What a BolA-like protein asks of a nanobody

The surface this binder covers is built from two helical stretches, an exposed strand and the loop leading into that strand. Much of it is small and greasy, with a few charged residues toward the rim. It belongs to a BolA-like protein from a eukaryote, and the binder is a nanobody, the single-domain fragment of a heavy-chain-only antibody. Everything said here about structure or binding is a computational call, based on how a structure prediction model judged the interface; none of it was measured in a laboratory.

Target sequence: MHAALAARLDAVHVKVTDVSGGCGSMFDIEVASEQFEGQSRVKQHRMVNEILKEEIKSMHGLTIRTMTPTQFANKA
Starting nanobody sequence: QVQLQESGGGLVQAGESLRLSCAASGGTSSIRLMGWFRQAPGKEREFVASIVVKSGRTYAMDFVKGRFTISRDNSKNTLYLQMNSLKPEDTAVYYCAAISLSYSYSYGESLAYWGQGTQVTVSS

The two are predicted to dock like this:
């Protein structure tokens, strides 16, 4: 997941957290990319879902946070 | 491991200019985002400006727009902050930061690296 998001989105930040206690069934994902600039939140999440569409089939839960590089920098 | 070293700080009079530099060394090929932050005494650290390494796109906060310009020399792995028309309220420790992205694991996060900071003092 991490490598695919980083490469396909040219991401400046990717965080993938297993929030299921190590079972690999529930994930929290943060990603910051220039490709999100000017896109609605819905479209940003669809871009992530498309990249991860095979991985999502085996998940019971997924939370996605998308941000632009500026939004990520301000969060720091 | 990325190492960041700031330079160019000092004491100047209001209205003068300074240019800050940040030399990056170590695993610099994985750096995706660089930026400048500042922290005045008794205040929270605040974001000043950033540059996306691959595209060169920059962003600066409104309080410095038109006065500060961020840039980067890819051949030297050096980040710059040109500060013009300095005001006493610009007095702070200025920090260089870099975000590095590694493909080491299926899970993980970006690594943030910080310089030690350089003092900028603007007297009236």

Residues are counted straight along each chain as shown, not by an antibody numbering scheme. On the target, the early helix offers His2, Ala3, Ala6 and Ala7. The loop after it carries Asp10 and Ala11, and the strand runs from Val12 to Val16. Glu34 sits on another helix, and Pro69, Thr70, Phe72 and Ala73 lie on a third.

In the starting design, the nanobody's CDR1 places Arg32 and Leu33 against target Val12. CDR2 brings Lys54 to Asp10 and Arg57 to Glu34, two pairings of opposite charge. The long CDR3 lies along the early helix and the strand, where its Glu109 pairs with target Lys15. Each design below changes the working design, meaning the best one so far.

Q: What happens with S102K/Y105I? Both positions are in CDR3, and in the starting design Ser102 and Tyr105 each make only slight contact with target His2.

A: This design is predicted to bind worse, so the starting design remains the working design. The model gives no reliable placement for Lys102 or Ile105, so their new contacts cannot be read. Because the two mutations came together, the loss cannot be assigned to either one.

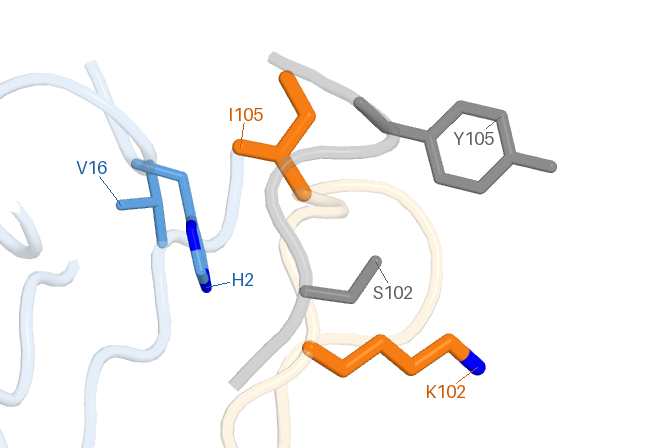
Close-up of S102K/Y105I, with the old side chains in gray, the new ones in orange and target residues His2 and Val16 in blue. Each close-up shows one of several predicted models, with close polar atoms joined by dashes; the text counts only contacts that most of the models share.

Q: What if Y105I is paired with S104D instead? Ser104, also in CDR3, has no lasting contact with the target, while Tyr105 only grazes His2.

A: The pair is predicted to be beneficial, and it becomes the working design. Ile105 now packs against His2 and forms a backbone-to-backbone hydrogen bond with Ala3, while Asp104 still has no steady partner. Nearby, Ser106 gains a backbone hydrogen bond with His2, though Glu109 loses its salt bridge with Lys15. A compact greasy side chain may suit this spot on the helix better than a large ring, but the pair alone doesn't show how much each mutation contributes.

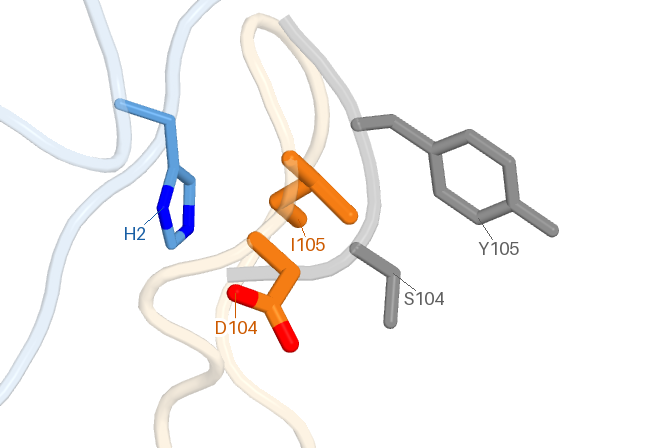
Close-up of Y105I/S104D, with target residue His2 drawn.

Q: Can Ser102 become a greasy residue, through S102V? In the working design, the backbone of Ser102 hydrogen-bonds to His2.

A: Predicted binding is greatly reduced, and the mutation is dropped. Val102 has no trustworthy position in the model, so the fate of that hydrogen bond is unknown. One possible reason is that valine is bulkier than serine and lacks its polar hydroxyl.

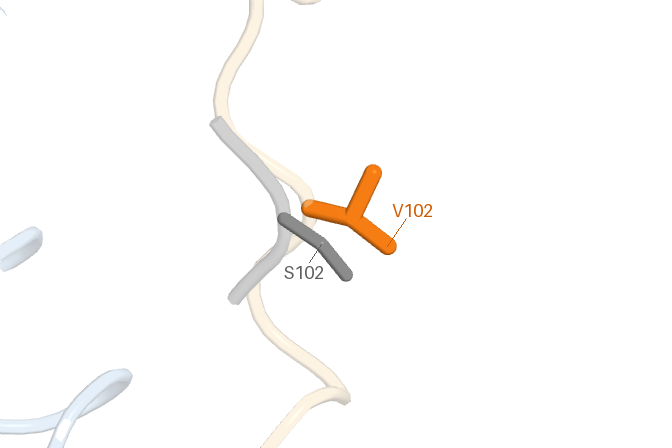
Close-up of S102V, where no target residue is close enough to be drawn.

Q: What does S102K do by itself, now that Ile105 is in place? The starting point is the same: a serine whose backbone hydrogen-bonds to His2.

A: S102K is computed to be unfavorable, and the working design stands. Lys102 merely brushes His2. Around it, Leu101 loses its packing on Ala6 and Ala11, and Ile105 loses its backbone bond with Ala3. Arg32 and Tyr59 pick up new contacts with Ala11 and Pro69, but these do not make up for the loss. Lysine's length and charge probably fit poorly where a small serine sat.

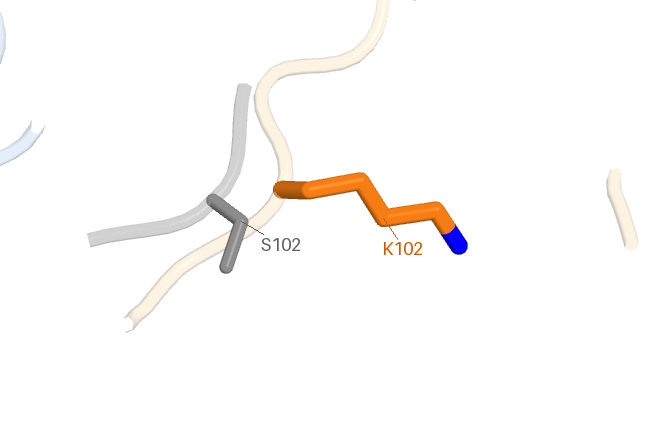
Close-up of S102K, where no target residue is close enough to be drawn.

Q: Does Glu109 need its charge, or would E109L do? This residue, near the end of CDR3, packs against target Lys15 in the working design.

A: E109L is predicted to bind far worse, and Glu109 stays. No dependable pose emerges for Leu109, so its contacts can't be described. The likely reason is charge: glutamate is negative and lysine positive, and leucine offers nothing to match that.

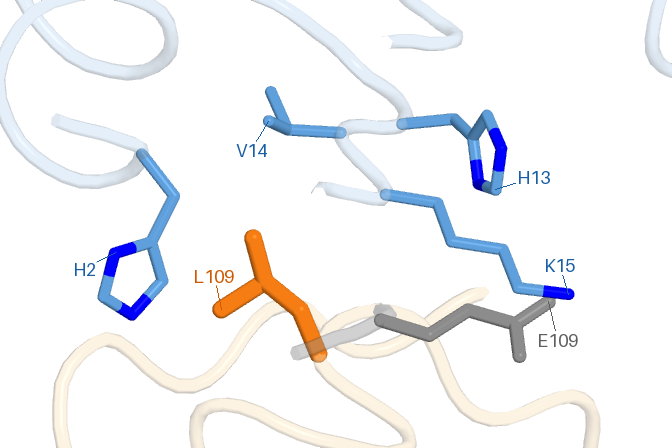
Close-up of E109L, with target residues His2, His13, Val14 and Lys15 drawn.

Q: What does Ile105 itself contribute? I105Y restores the original tyrosine while leaving Asp104 in place. Ile105 packs on His2 and shares a backbone hydrogen bond with Ala3.

A: Going back is predicted to be deleterious, so Ile105 is kept. Tyr105 holds no steady contact with the target, and two neighbors slip as well: Leu101 loses Ala6 and Tyr103 loses Ala7. This isolates the position, and isoleucine is favored over tyrosine here when Asp104 is present. The larger, more polar tyrosine probably sits less well against this part of the helix.

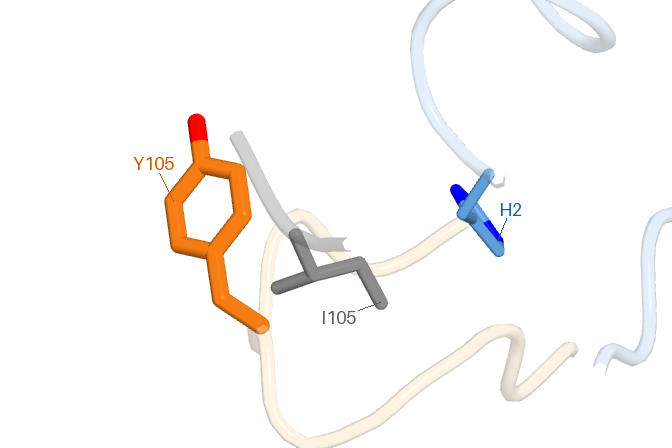
Close-up of I105Y, with target residue His2 drawn.

Q: Can histidine stand in for arginine in CDR2, as in R57H? Arg57 has a salt bridge with Glu34 in the starting design; in the working design it lies only lightly against Glu34 and Glu37.

A: Predicted binding drops sharply, and the mutation is not carried forward. The model cannot place His57 with confidence. Arginine is longer and reliably positive, whereas histidine is often neutral, so a weaker match to two acidic residues is a reasonable inference.

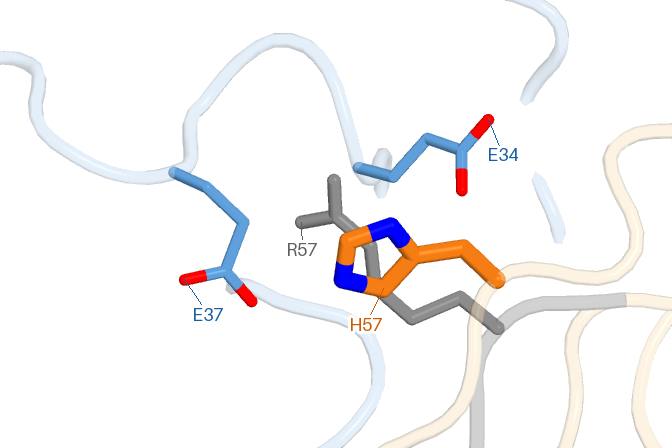
Close-up of R57H, with target residues Glu34 and Glu37 drawn.

Q: How much does the side chain at position 32 matter? R32G removes it altogether. In the working design, Arg32 of CDR1 packs against Val12 at the start of the target's strand.

A: R32G is computed to be highly unfavorable, and Arg32 remains. There is no reliable pose around Gly32 to inspect. Glycine has no side chain to cover Val12, which may account for much of the loss.

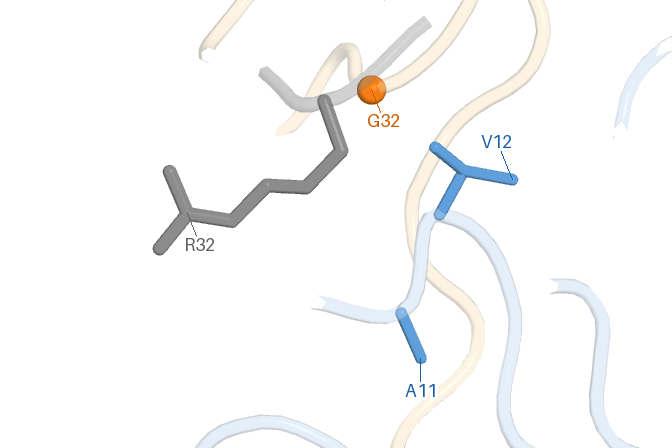
Close-up of R32G, with target residues Ala11 and Val12 drawn.

Q: Is one positive residue as good as another in CDR2? K54R puts the question to Lys54, which packs on target Asp10 and forms a salt bridge with it.

A: K54R is predicted to bind better and joins the working design. Arg54 keeps the salt bridge with Asp10, although the packing no longer registers. Keeping a positive charge beside an acidic residue makes sense, but the contacts don't show why arginine should beat lysine.

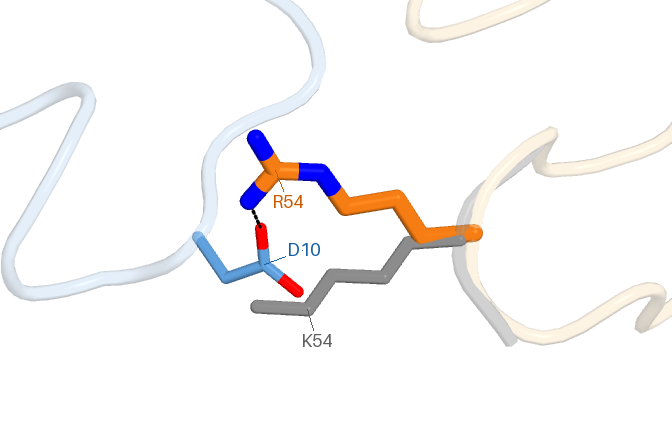
Close-up of K54R, with target residue Asp10 drawn.

Q: Would a bigger greasy residue fill the CDR1 site better, as in L33F? Leu33 packs between Val12 on the target's strand and Phe72 on its helix.

A: The design is predicted to be strongly deleterious, and Leu33 is retained. Phe33 has no settled position in the model. Both residues are hydrophobic, so size and shape are the likelier trouble: the aromatic ring may be too large for the space leucine occupies.

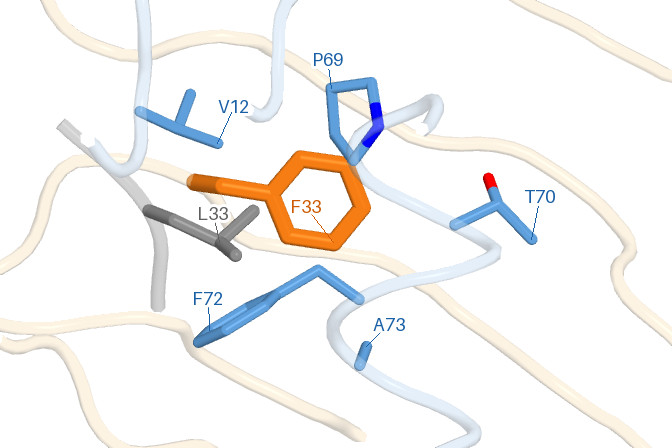
Close-up of L33F, with target residues Val12, Pro69, Thr70, Phe72 and Ala73 drawn.

Q: What follows from S50A/S106N? Ser50, in CDR2, lies lightly against Ala73. Ser106, in CDR3, makes backbone-to-backbone hydrogen bonds with Met1 and His2.

A: Together they are predicted to bind worse, and the working design is unchanged. Neither Ala50 nor Asn106 keeps a steady contact with the target. Val52 loses Glu34, Tyr59 trades Thr70 for Glu37, and Leu101 loses Ala11, while Arg32 gains a hydrogen bond to the backbone of Ala11. Losing the backbone bonds at 106 may contribute, but the two mutations can't be separated.

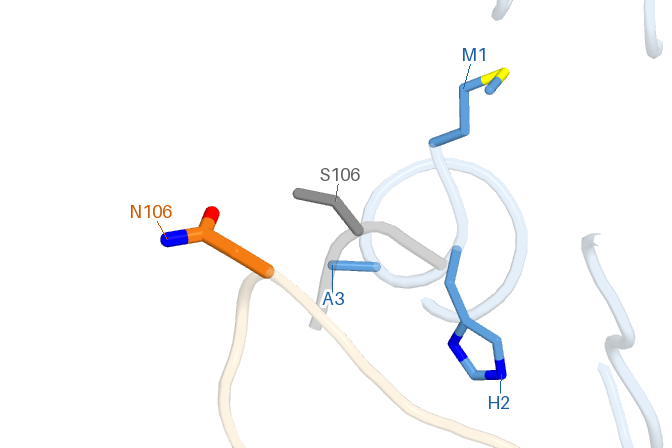
Close-up of S106N from the S50A/S106N design, with target residues Met1, His2 and Ala3 drawn.

Q: Does S102K fare differently now that Arg54 is in the working design? Ser102 still offers its backbone hydrogen bond to His2.

A: Predicted binding is much reduced, and serine stays. Lys102 again does little more than graze His2, while Leu101 loses Ala11 and Tyr103 loses Ala6. As before, a long charged side chain appears to be a poor replacement for a small one here.

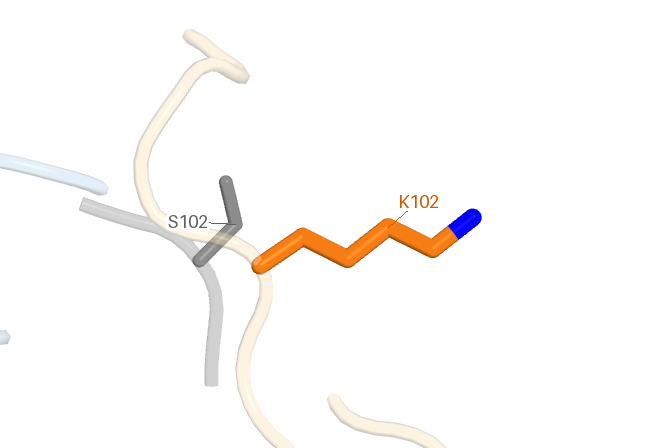
Close-up of S102K in the design with Arg54, where no target residue is close enough to be drawn.

Q: And does I105Y look any different beside Arg54? Ile105 still packs on His2 and shares its backbone hydrogen bond with Ala3.

A: It is predicted to be far worse than the working design, which keeps Ile105. This time Tyr105 cannot be placed with confidence, so no contact explains the size of the drop. The inference remains that the larger, more polar side chain suits this spot less well than isoleucine.

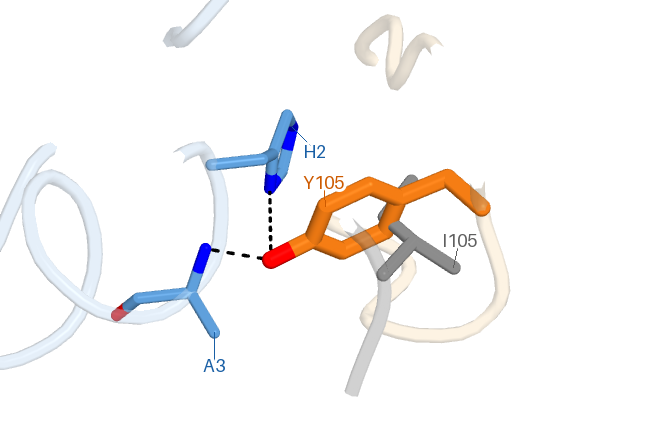
Close-up of I105Y in the design with Arg54, with target residues His2 and Ala3 drawn.

Q: What if position 106 carries a longer, acidic side chain, as in S106E? Ser106 joins Met1 and His2 through backbone-to-backbone hydrogen bonds.

A: S106E is computed to be favorable and is carried forward. Glu106 keeps both backbone bonds, and its side chain adds a hydrogen bond to the backbone of Met1. That extra polar contact, within reach of a longer side chain, is a plausible source of the gain.

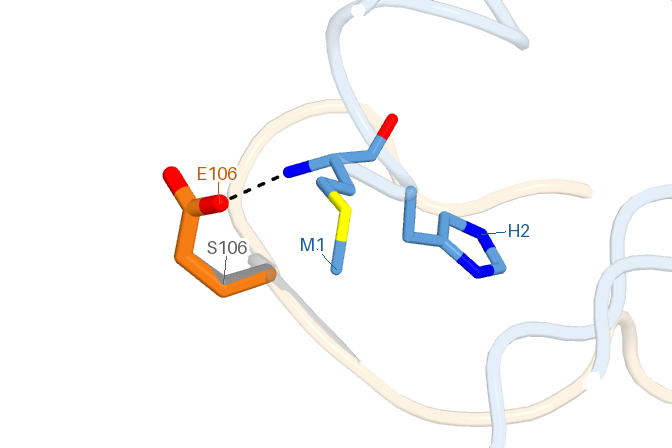
Close-up of S106E, with target residues Met1 and His2 drawn.

Q: With Glu106 present, can the CDR1 site now take L33F? Leu33 still packs on Val12 and Phe72.

A: The mutation is again predicted to bind far worse, and leucine is kept. Phe33 once more lacks a dependable pose. The same explanation fits: phenylalanine is probably too bulky for this site.

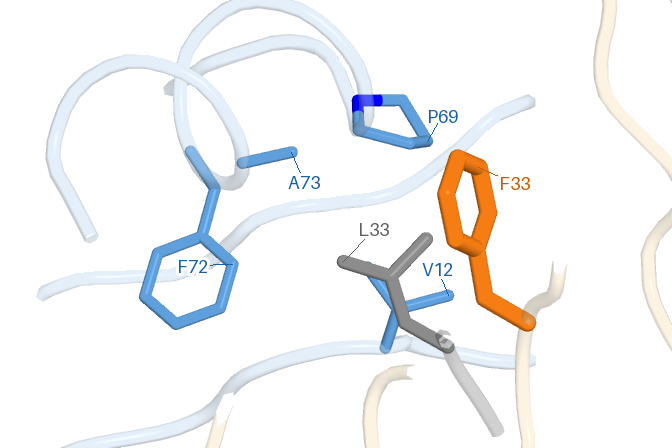
Close-up of L33F in the design with Glu106, with target residues Val12, Pro69, Phe72 and Ala73 drawn.

Q: What does trimming a greasy side chain do in CDR3, as in I99V? Ile99 packs against Phe72 on the target's helix.

A: Predicted binding is improved, and Val99 enters the working design. It still packs on Phe72, so the greasy contact survives the slightly smaller side chain. Leu101 loses its packing on His13 and Val14, however, so the listed contacts don't explain the gain.

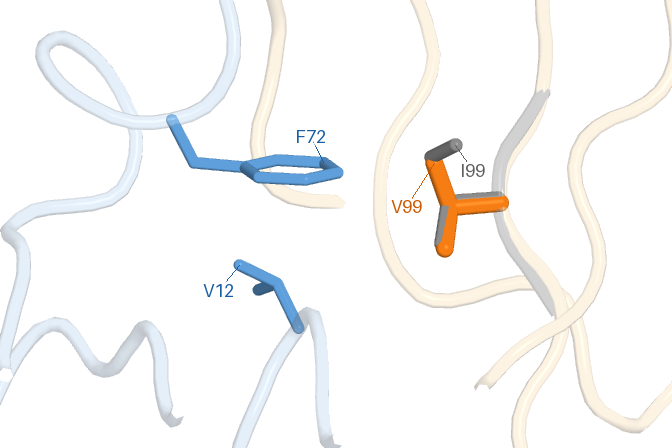
Close-up of I99V, with target residues Val12 and Phe72 drawn.

Q: Does position 103 need an aromatic ring, or will Y103L serve? Tyr103, in CDR3, packs on Ala6 and Ala7 of the early helix.

A: Y103L is predicted to be deleterious, and Tyr103 stays. Leu103 touches the same two alanines, and nearby residues even gain contacts: Arg32 with Ala11, Arg54 with Asp10 and Leu101 with His13. The contacts therefore don't account for the result, though the smaller leucine may cover the alanines less fully than tyrosine's broad ring.

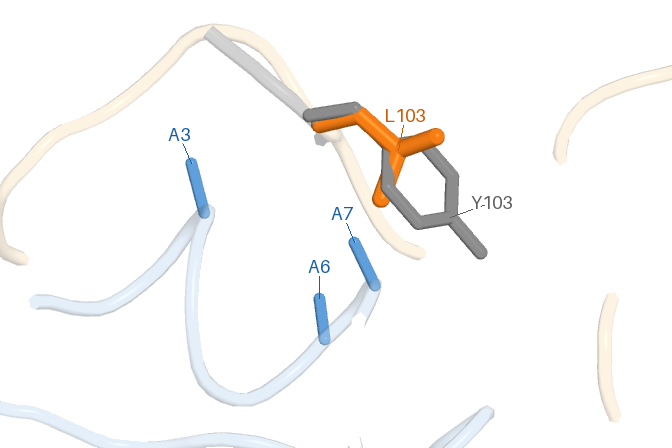
Close-up of Y103L, with target residues Ala3, Ala6 and Ala7 drawn.

The best design overall is therefore the one carrying K54R/I99V/S104D/Y105I/S106E, which is predicted to bind far better than the starting nanobody.

Final nanobody sequence: QVQLQESGGGLVQAGESLRLSCAASGGTSSIRLMGWFRQAPGKEREFVASIVVRSGRTYAMDFVKGRFTISRDNSKNTLYLQMNSLKPEDTAVYYCAAVSLSYDIEYGESLAYWGQGTQVTVSS

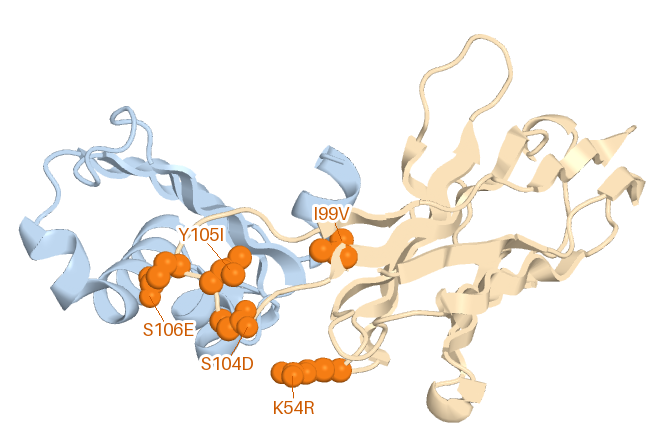
The whole final complex, with the target in pale blue, the nanobody in pale orange and the side chains that differ from the start shown as orange spheres.

What, then, does this target want from a binder? Along the early helix, the predictions favor a close-fitting CDR3: a small serine at 102, tyrosine at 103, isoleucine at 105 and glutamate at 106, where the side chain can reach the backbone of Met1. Lysine or valine at 102 is best avoided, as is a return to tyrosine at 105. Asparagine at 106 is doubtful, since it was tried only alongside S50A. Aspartate at 104 arrived with Y105I and was never tested alone, so its own value is unknown.

Around Val12 and Phe72, the predictions favor greasy side chains of moderate size: leucine at 33, not phenylalanine, and valine at 99, slightly ahead of isoleucine in size terms only by being smaller. Arginine at 32 also covers Val12, and stripping it back to glycine is costly in the model.

At the charged rim, opposites should meet. Arginine at 54 suits Asp10, arginine at 57 suits the acidic pair Glu34 and Glu37, and glutamate at 109 suits Lys15. Replacing arginine 57 with histidine, or glutamate 109 with leucine, is predicted to cost a great deal.